Client: The target is a Cullin N-terminal domain-containing protein from Rotaria sp. Silwood1: MLDIYKEYFEAPFVQDSAKFYQREATTFINENPINEYLRWVAQCLVDEENRIKSYLHPSTLEPILKILDNVLIRDNLDRILDEAEFLFNNSRNQGEHVSIIHSPIIALRIRFCALMPKQINVARSVL

The starting nanobody is: EVQLVESGGGVVQPGGSLRLSCVASRIIDDLGRMAWYRQTPGNQRDWLATINRGGSSYYADSVKGRFTVSRDNAKNTVYLQMNSLRPEDTALYYCRDSERDYWGQGTLVTVSS

Modelled complex:
């Protein structure tokens, strides 16, 4: 039963999620300040974890979190680091605009993505 | 009181060039994260380019290689250099400060064939 779930539901679901988040991330990061983008990323991580724990098999959590890290953070890492560092140096935008960048969860995931190269095995559609 | 004012729009032949300017009011001490958009009648505004406070720039695929955004912080001005213009570039062009959500009134660019 788990092999059927993984092949016929989980694999297509993960692939479709990657496409969805690629489109959403591209639009969001182009049109919004980086602190708003990072807040959205943090919310996506929470929402997907809660959805999987509530409605899906636990095996789906790791592949989805890898997709979110890859699509939302790693694929945009240079831009995130450039715009986040600049935001820290802008005294006019202190306060609530910079609080998400100091979030331990987001900071840790950004650092982890910088140290761990992309690990691609979730977009398998063959065999 | 207007915070952002675009200028430099006009009529140009296909393949031509224009440079748009966006000047911030002196009430704005500095430029934020600045962006250019365009809009045709009946459609939503399309994002074209962004330049952050540090000078890094990002472009929509539709204008990459043809348009260049730049900033002059001493003059509180952002520029959009538009090259190799096409009839489909005809639109009302807007400047935006995305950190403060300020918009200009727009400047019309017409590329006549």
């Amino acid at each position: 039963m788990l092999d059927i779930y993984k092949e016929y539901f989980e694999a297509p679901f993960v692939q479709d999620s990657a496409k969805f988040y690629q489109r959403e991330a591209t639009t969001f990061i182009n049109e919004n300040p980086i602190n708003e983008y990072l807040r959205w990323v943090a919310q996506c991580l929470v929402d997907e974890e809660n959805r999987i724990k509530s409605y899906l098999h636990p095996s789906t959590l790791e592949p989805i979190l890898k997709i979110l890290d890859n699509v939302l953070i790693r694929d945009n890492l240079d831009r995130i680091l450039d715009e986040a560092e600049f935001l820290f140096n802008n005294s006019r935008n202190q306060g609530e605009h910079v609080s998400i960048i100091h979030s331990p969860i987001i900071a840790l995931r950004i650092r982890f993505c910088a140290l761990m190269p992309k690990q691609i095995n979730v977009a398998r559609s063959v065999l | 009181e207007v915070q952002l004012v675009e200028s430099g729009g006009g009529v140009v032949q296909p393949g031509g060039s224009l440079r748009l300017s966006c000047v911030a009011s002196r009430i704005i001490d500095d430029l934020g994260r600045m962006a250019w958009y365009r809009q045709t009648p009946g459609n939503q505004r399309d994002w074209l380019a962004t330049i952050n406070r540090g000078g890094s720039s990002y472009y929509a695929d539709s204008v990459k290689g043809r348009f260049t955004v730049s900033r002059d912080n001493a003059k509180n001005t952002v520029y959009l250099q538009m090259n190799s213009l096409r009839p489909e570039d005809t639109a009302l062009y807007y400047c935006r400060d995305s950190e403060r959500d300020y918009w200009g009134q727009g400047t019309l660019v017409t590329v006549s064939s």

How does it sit?

Consultant: All structures and binding outcomes here are computed, not measured. Numbering is sequential along each chain.

The nanobody covers two patches. At target residues 29–33, its R33 (CDR1), W47 (framework), T50 (CDR2) and R96 (CDR3) hydrogen-bond to the backbone. On a nearby target helix, D82 takes hydrogen bonds from CDR2's N52, S56 and Y58, F86 supports binder R53, and E83 forms a salt bridge with binder R33.

Client: What does D30H/R33P/Y58F do?

Consultant: This variant is predicted to bind worse, and has no reliable pose. Proline cannot supply R33's hydrogen bonds or salt bridge, and phenylalanine lacks a hydroxyl for target D82. Either loss could matter. The starting design remains the template, meaning the best so far, on which each variant is built.

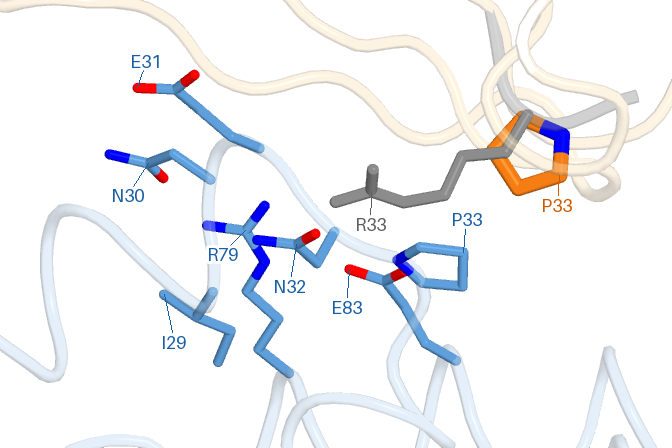
Binder R33P overlaid on the template's pose, with the old side chain gray, the new one orange, and target residues including I29, N32 and E83 blue. In every panel, a dashed line is a polar contact in that particular model; a bond that most other predictions lack is treated as absent in the text.

Client: And R53T alone?

Consultant: It is predicted to bind worse. Arginine lies against target F86, and threonine may be too short to cover that ring, though the variant's placement is uncertain.

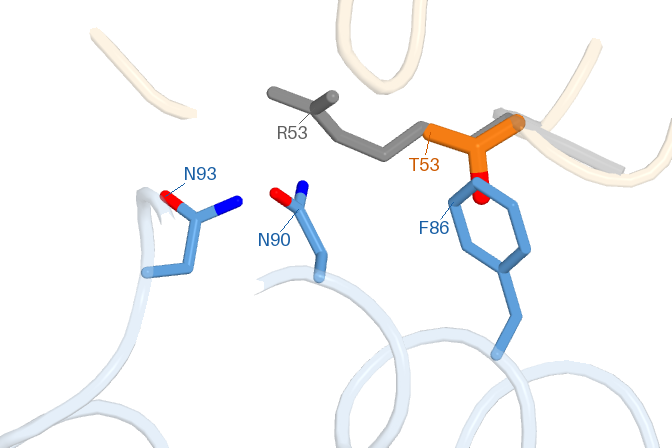
Binder R53T overlaid on the template's pose, near target F86, N90 and N93.

Client: What about S56A?

Consultant: Predicted binding is worse, with no dependable pose. Alanine removes the hydroxyl that bonds to target D82, suggesting that this bond helps hold the starting arrangement.

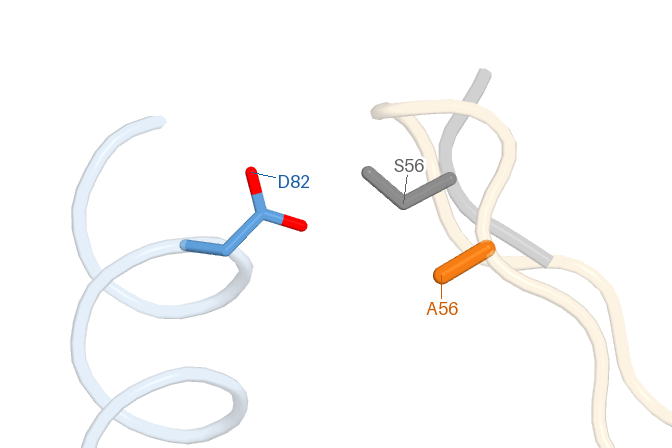
Binder S56A beside target D82.

Client: How does N52Y/R53P/Y58R fare?

Consultant: It is predicted to bind worse and cannot be placed reliably. Two partners of target D82 and one of F86 change together. Arginine at 58 could also repel target R79, where the tyrosine rests.

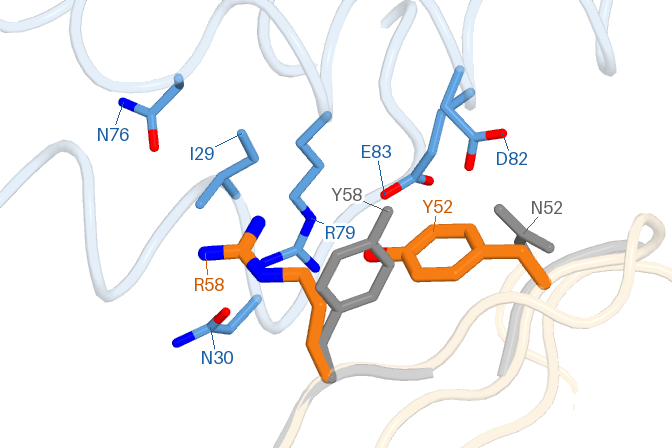
Binder Y58R and N52Y overlaid on the template's pose, near target R79, D82 and E83.

Client: And D30S/N52S/E99Y?

Consultant: This too is predicted to bind worse. Binder D30 and E99 only graze the target, so disturbing N52's bond to target D82 is one possible cause, but there is no trustworthy pose to check.

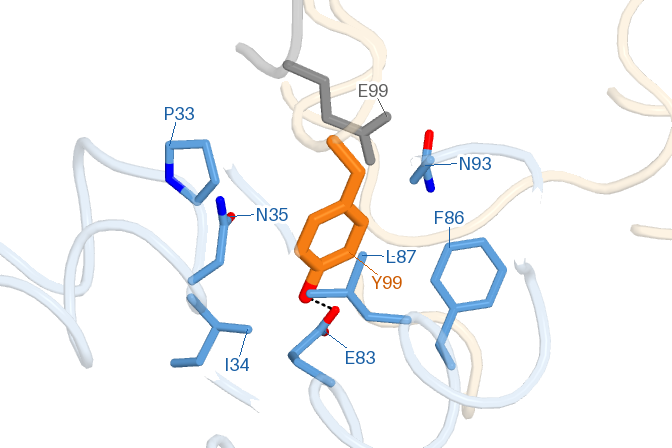
Binder E99Y near target P33, I34, E83 and F86.

Client: What happens with R53I/G54R/S98L?

Consultant: It is predicted to bind better and becomes the template. I53 rests against target E83 and F86, R54 adds a salt bridge to target D82, and L98 meets target N32. A hydrophobic group by an aromatic ring and a positive charge by a carboxylate both make sense, though neither is tested alone.

The pose also shifts. Framework Y37 gains a hydrogen bond to target E31's backbone, while binder R33 loses its bond to N30 and trades its E83 salt bridge for packing.

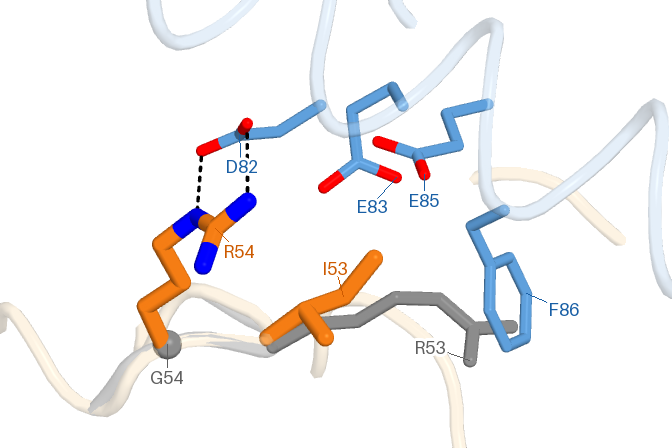
Binder R53I and G54R near target D82, E83 and F86, with the old binder overlaid on the new pose.

Client: What about I28L/D30S/N52T?

Consultant: Predicted binding is better, so these mutations join the template. D30 leans on target F86 in the shifted pose, whereas S30 hydrogen-bonds to target N90, plausibly a better use of a polar group. T52 only brushes target R79, where N52 packs, and residue 28 makes no lasting contact either way.

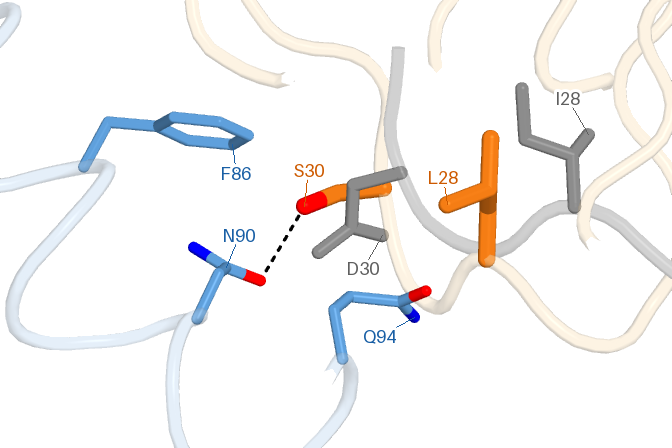
Binder D30S and I28L, with target F86, N90 and Q94.

Client: And L28I/G32L/E99R?

Consultant: The variant is predicted to bind far worse, with no credible pose. The template's E99 now bonds to target I34's backbone and nestles against I34, E83 and L87. Arginine may not fit there, and leucine at 32 may crowd target F86.

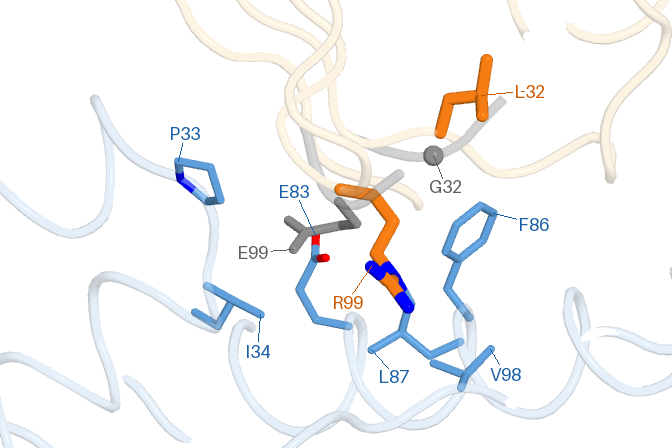
Binder E99R and G32L near target I34, E83, F86 and L87.

Client: How about D29E/L98S/E99Y?

Consultant: Predicted binding is far worse, and the pose is unresolved. D29 has no stable contact to lose, so likelier causes are removing L98's packing on target N32 or forcing a bulky ring into E99's place.

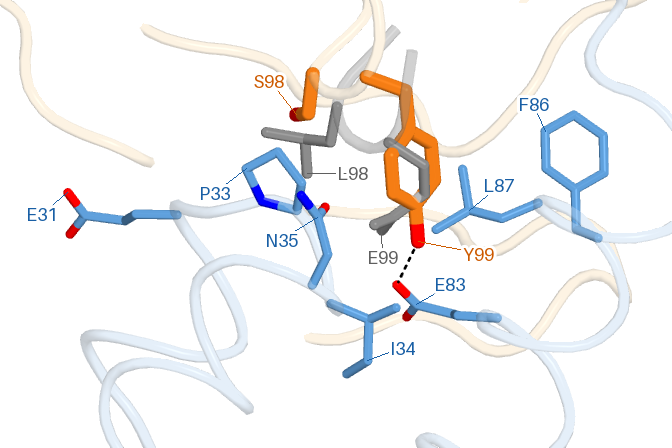
Binder E99Y and L98S near target P33, I34 and E83.

Client: What does R54P/Y58F/E99K do?

Consultant: It is predicted to bind worse. Proline gives up the salt bridge to target D82, and F58 keeps target N30 but loses R79. K99 lies on target F86 instead of bonding to I34. The binder shifts and I53 loses its packing; regaining R33's bridge to target E83 apparently cannot compensate.

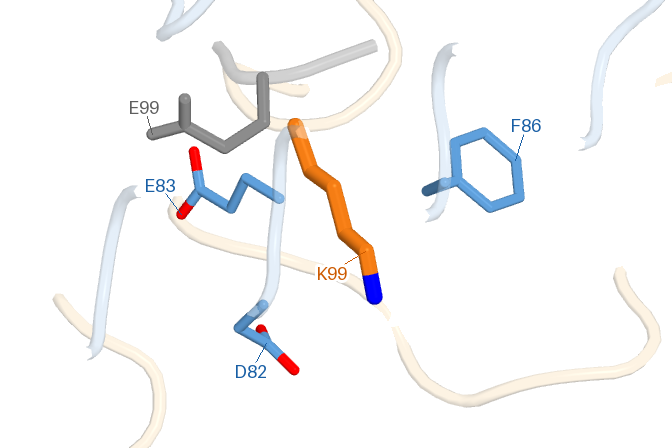
Binder E99K near target D82, E83 and F86, with the old binder overlaid on the new pose.

Client: And I53S/R54G/R100S?

Consultant: This one is predicted to bind far worse. S53 hydrogen-bonds to target E83 and still touches F86, but R54's bridge to target D82 and R100's packing on F86 disappear. Framework Y37 and W47 also lose their bonds to the target backbone. The new hydrogen bonds seem worth less than the lost contacts.

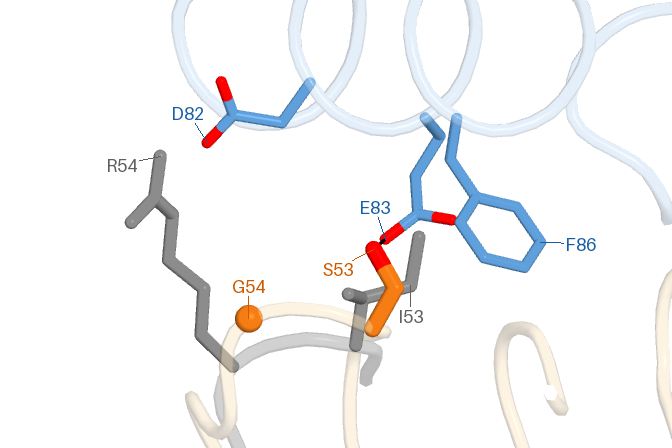
Binder I53S and R54G beside target D82, E83 and F86.

Client: What about R33D/Y58A/R96I?

Consultant: Far worse binding is predicted, with no clear pose. Aspartate cannot donate R33's hydrogen bonds to target I29 and N32, and would bring negative charge toward E83. The other mutations shorten side chains that rest on target N30, R79 and P33, so the blame may be shared.

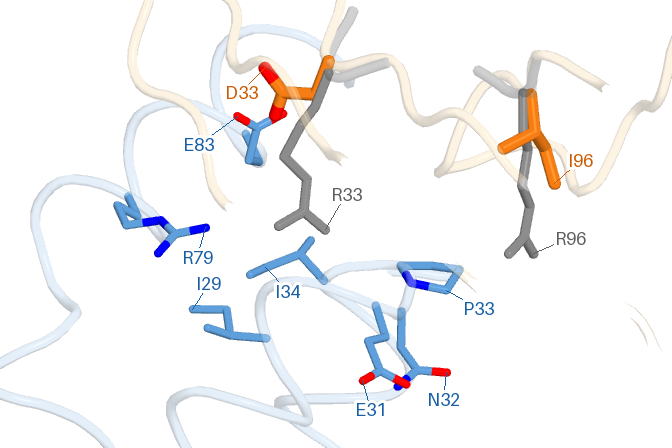
Binder R33D and R96I overlaid on the template's pose, near target I29, N32, P33 and E83.

Client: And L28Y alone?

Consultant: It is predicted to bind worse. Neither side chain touches the target consistently, so the contacts do not explain this.

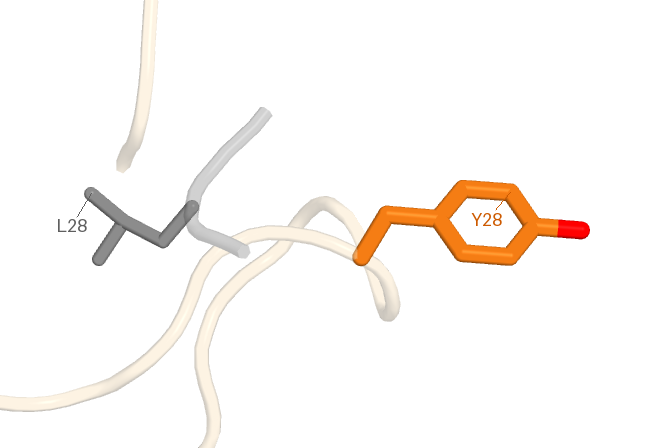
Binder L28Y, with the old binder overlaid on the new pose and no target residue near enough to draw.

Client: How does I27K/R33M/L98E fare?

Consultant: It is predicted to bind far worse, and its placement is uncertain. I27 has no regular target partner. Methionine lacks R33's hydrogen-bonding tip, while glutamate replaces the leucine against target N32 with a charge, perhaps unwelcome near target E31.

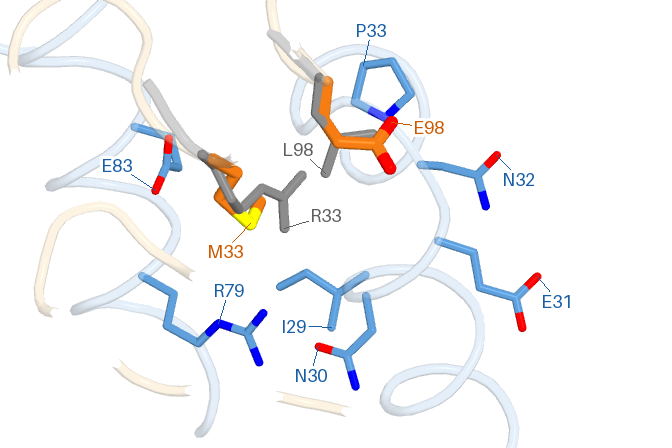
Binder R33M and L98E overlaid on the template's pose, near target I29, E31, N32 and E83.

Client: What does E99S do?

Consultant: The variant is predicted to bind better and becomes the template. E99, for all its contacts, puts a negative charge beside target E83. Serine instead hydrogen-bonds to E83 and touches F86. Binder R33 regains its E83 salt bridge, while L98 adds packing on target P33 and a backbone hydrogen bond with I34. Relieving repulsion with a small side chain probably explains the gain; the variants carrying bulkier Y, R or K here all do worse, albeit alongside other mutations.

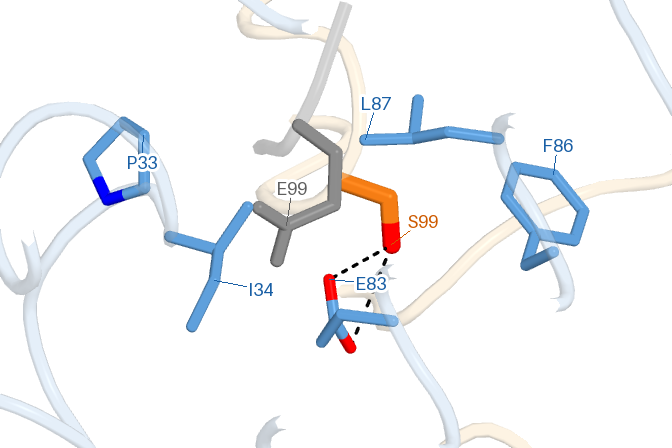
Binder E99S near target I34, E83 and F86.

Client: And R54K/L98S/S99T?

Consultant: Predicted binding is far worse, so the template stays. K54 keeps the bridge to target D82, and T99 keeps the bond to target E83 while adding packing. S98 retains its backbone bond but no longer covers target N32 and P33. That loss may contribute, though the contacts hardly explain so large a drop.

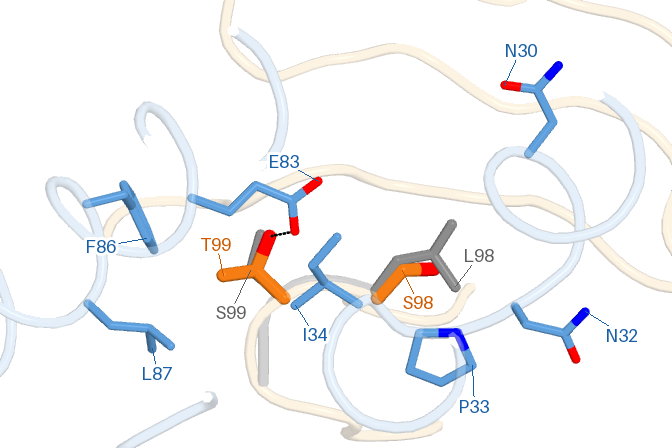
Binder S99T and L98S near target N32, P33, E83 and F86.

Client: Which design is best overall?

Consultant: The one carrying I28L/D30S/N52T/R53I/G54R/S98L/E99S. It is predicted to bind far better than the start, with moderate confidence in its modelled interface.

Its sequence is: EVQLVESGGGVVQPGGSLRLSCVASRILDSLGRMAWYRQTPGNQRDWLATITIRGSSYYADSVKGRFTVSRDNAKNTVYLQMNSLRPEDTALYYCRDLSRDYWGQGTLVTVSS

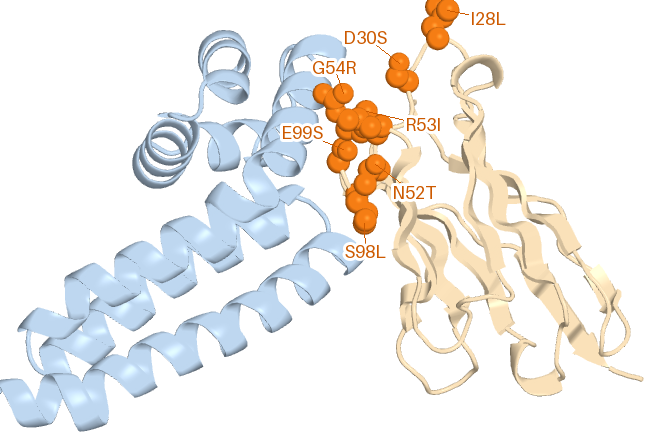
The whole final complex, with the target pale blue, the binder pale orange, and side chains that differ from the start as orange spheres.

Client: What does this target want from a binder?

Consultant: The predictions favor holding both patches. Along target residues 29–34, they favor hydrogen bonds to the backbone from binder R33, Y37, W47 and T50, with packing from Y58, R96 and L98.

On the helix, they favor complementing target D82 and E83 with arginines at binder 54 and 33 and a small, neutral hydrogen-bond donor at 99, while binder I53 and R100 cover target F86. Serine at 99 has the cleanest support, since the other gains come in groups.

They disfavor an acid beside target E83, threonine at binder 53 and tyrosine at 28. With less certainty about individual causes, they also advise against replacing binder R33 or R54, making 98 polar, or putting bulk at 99.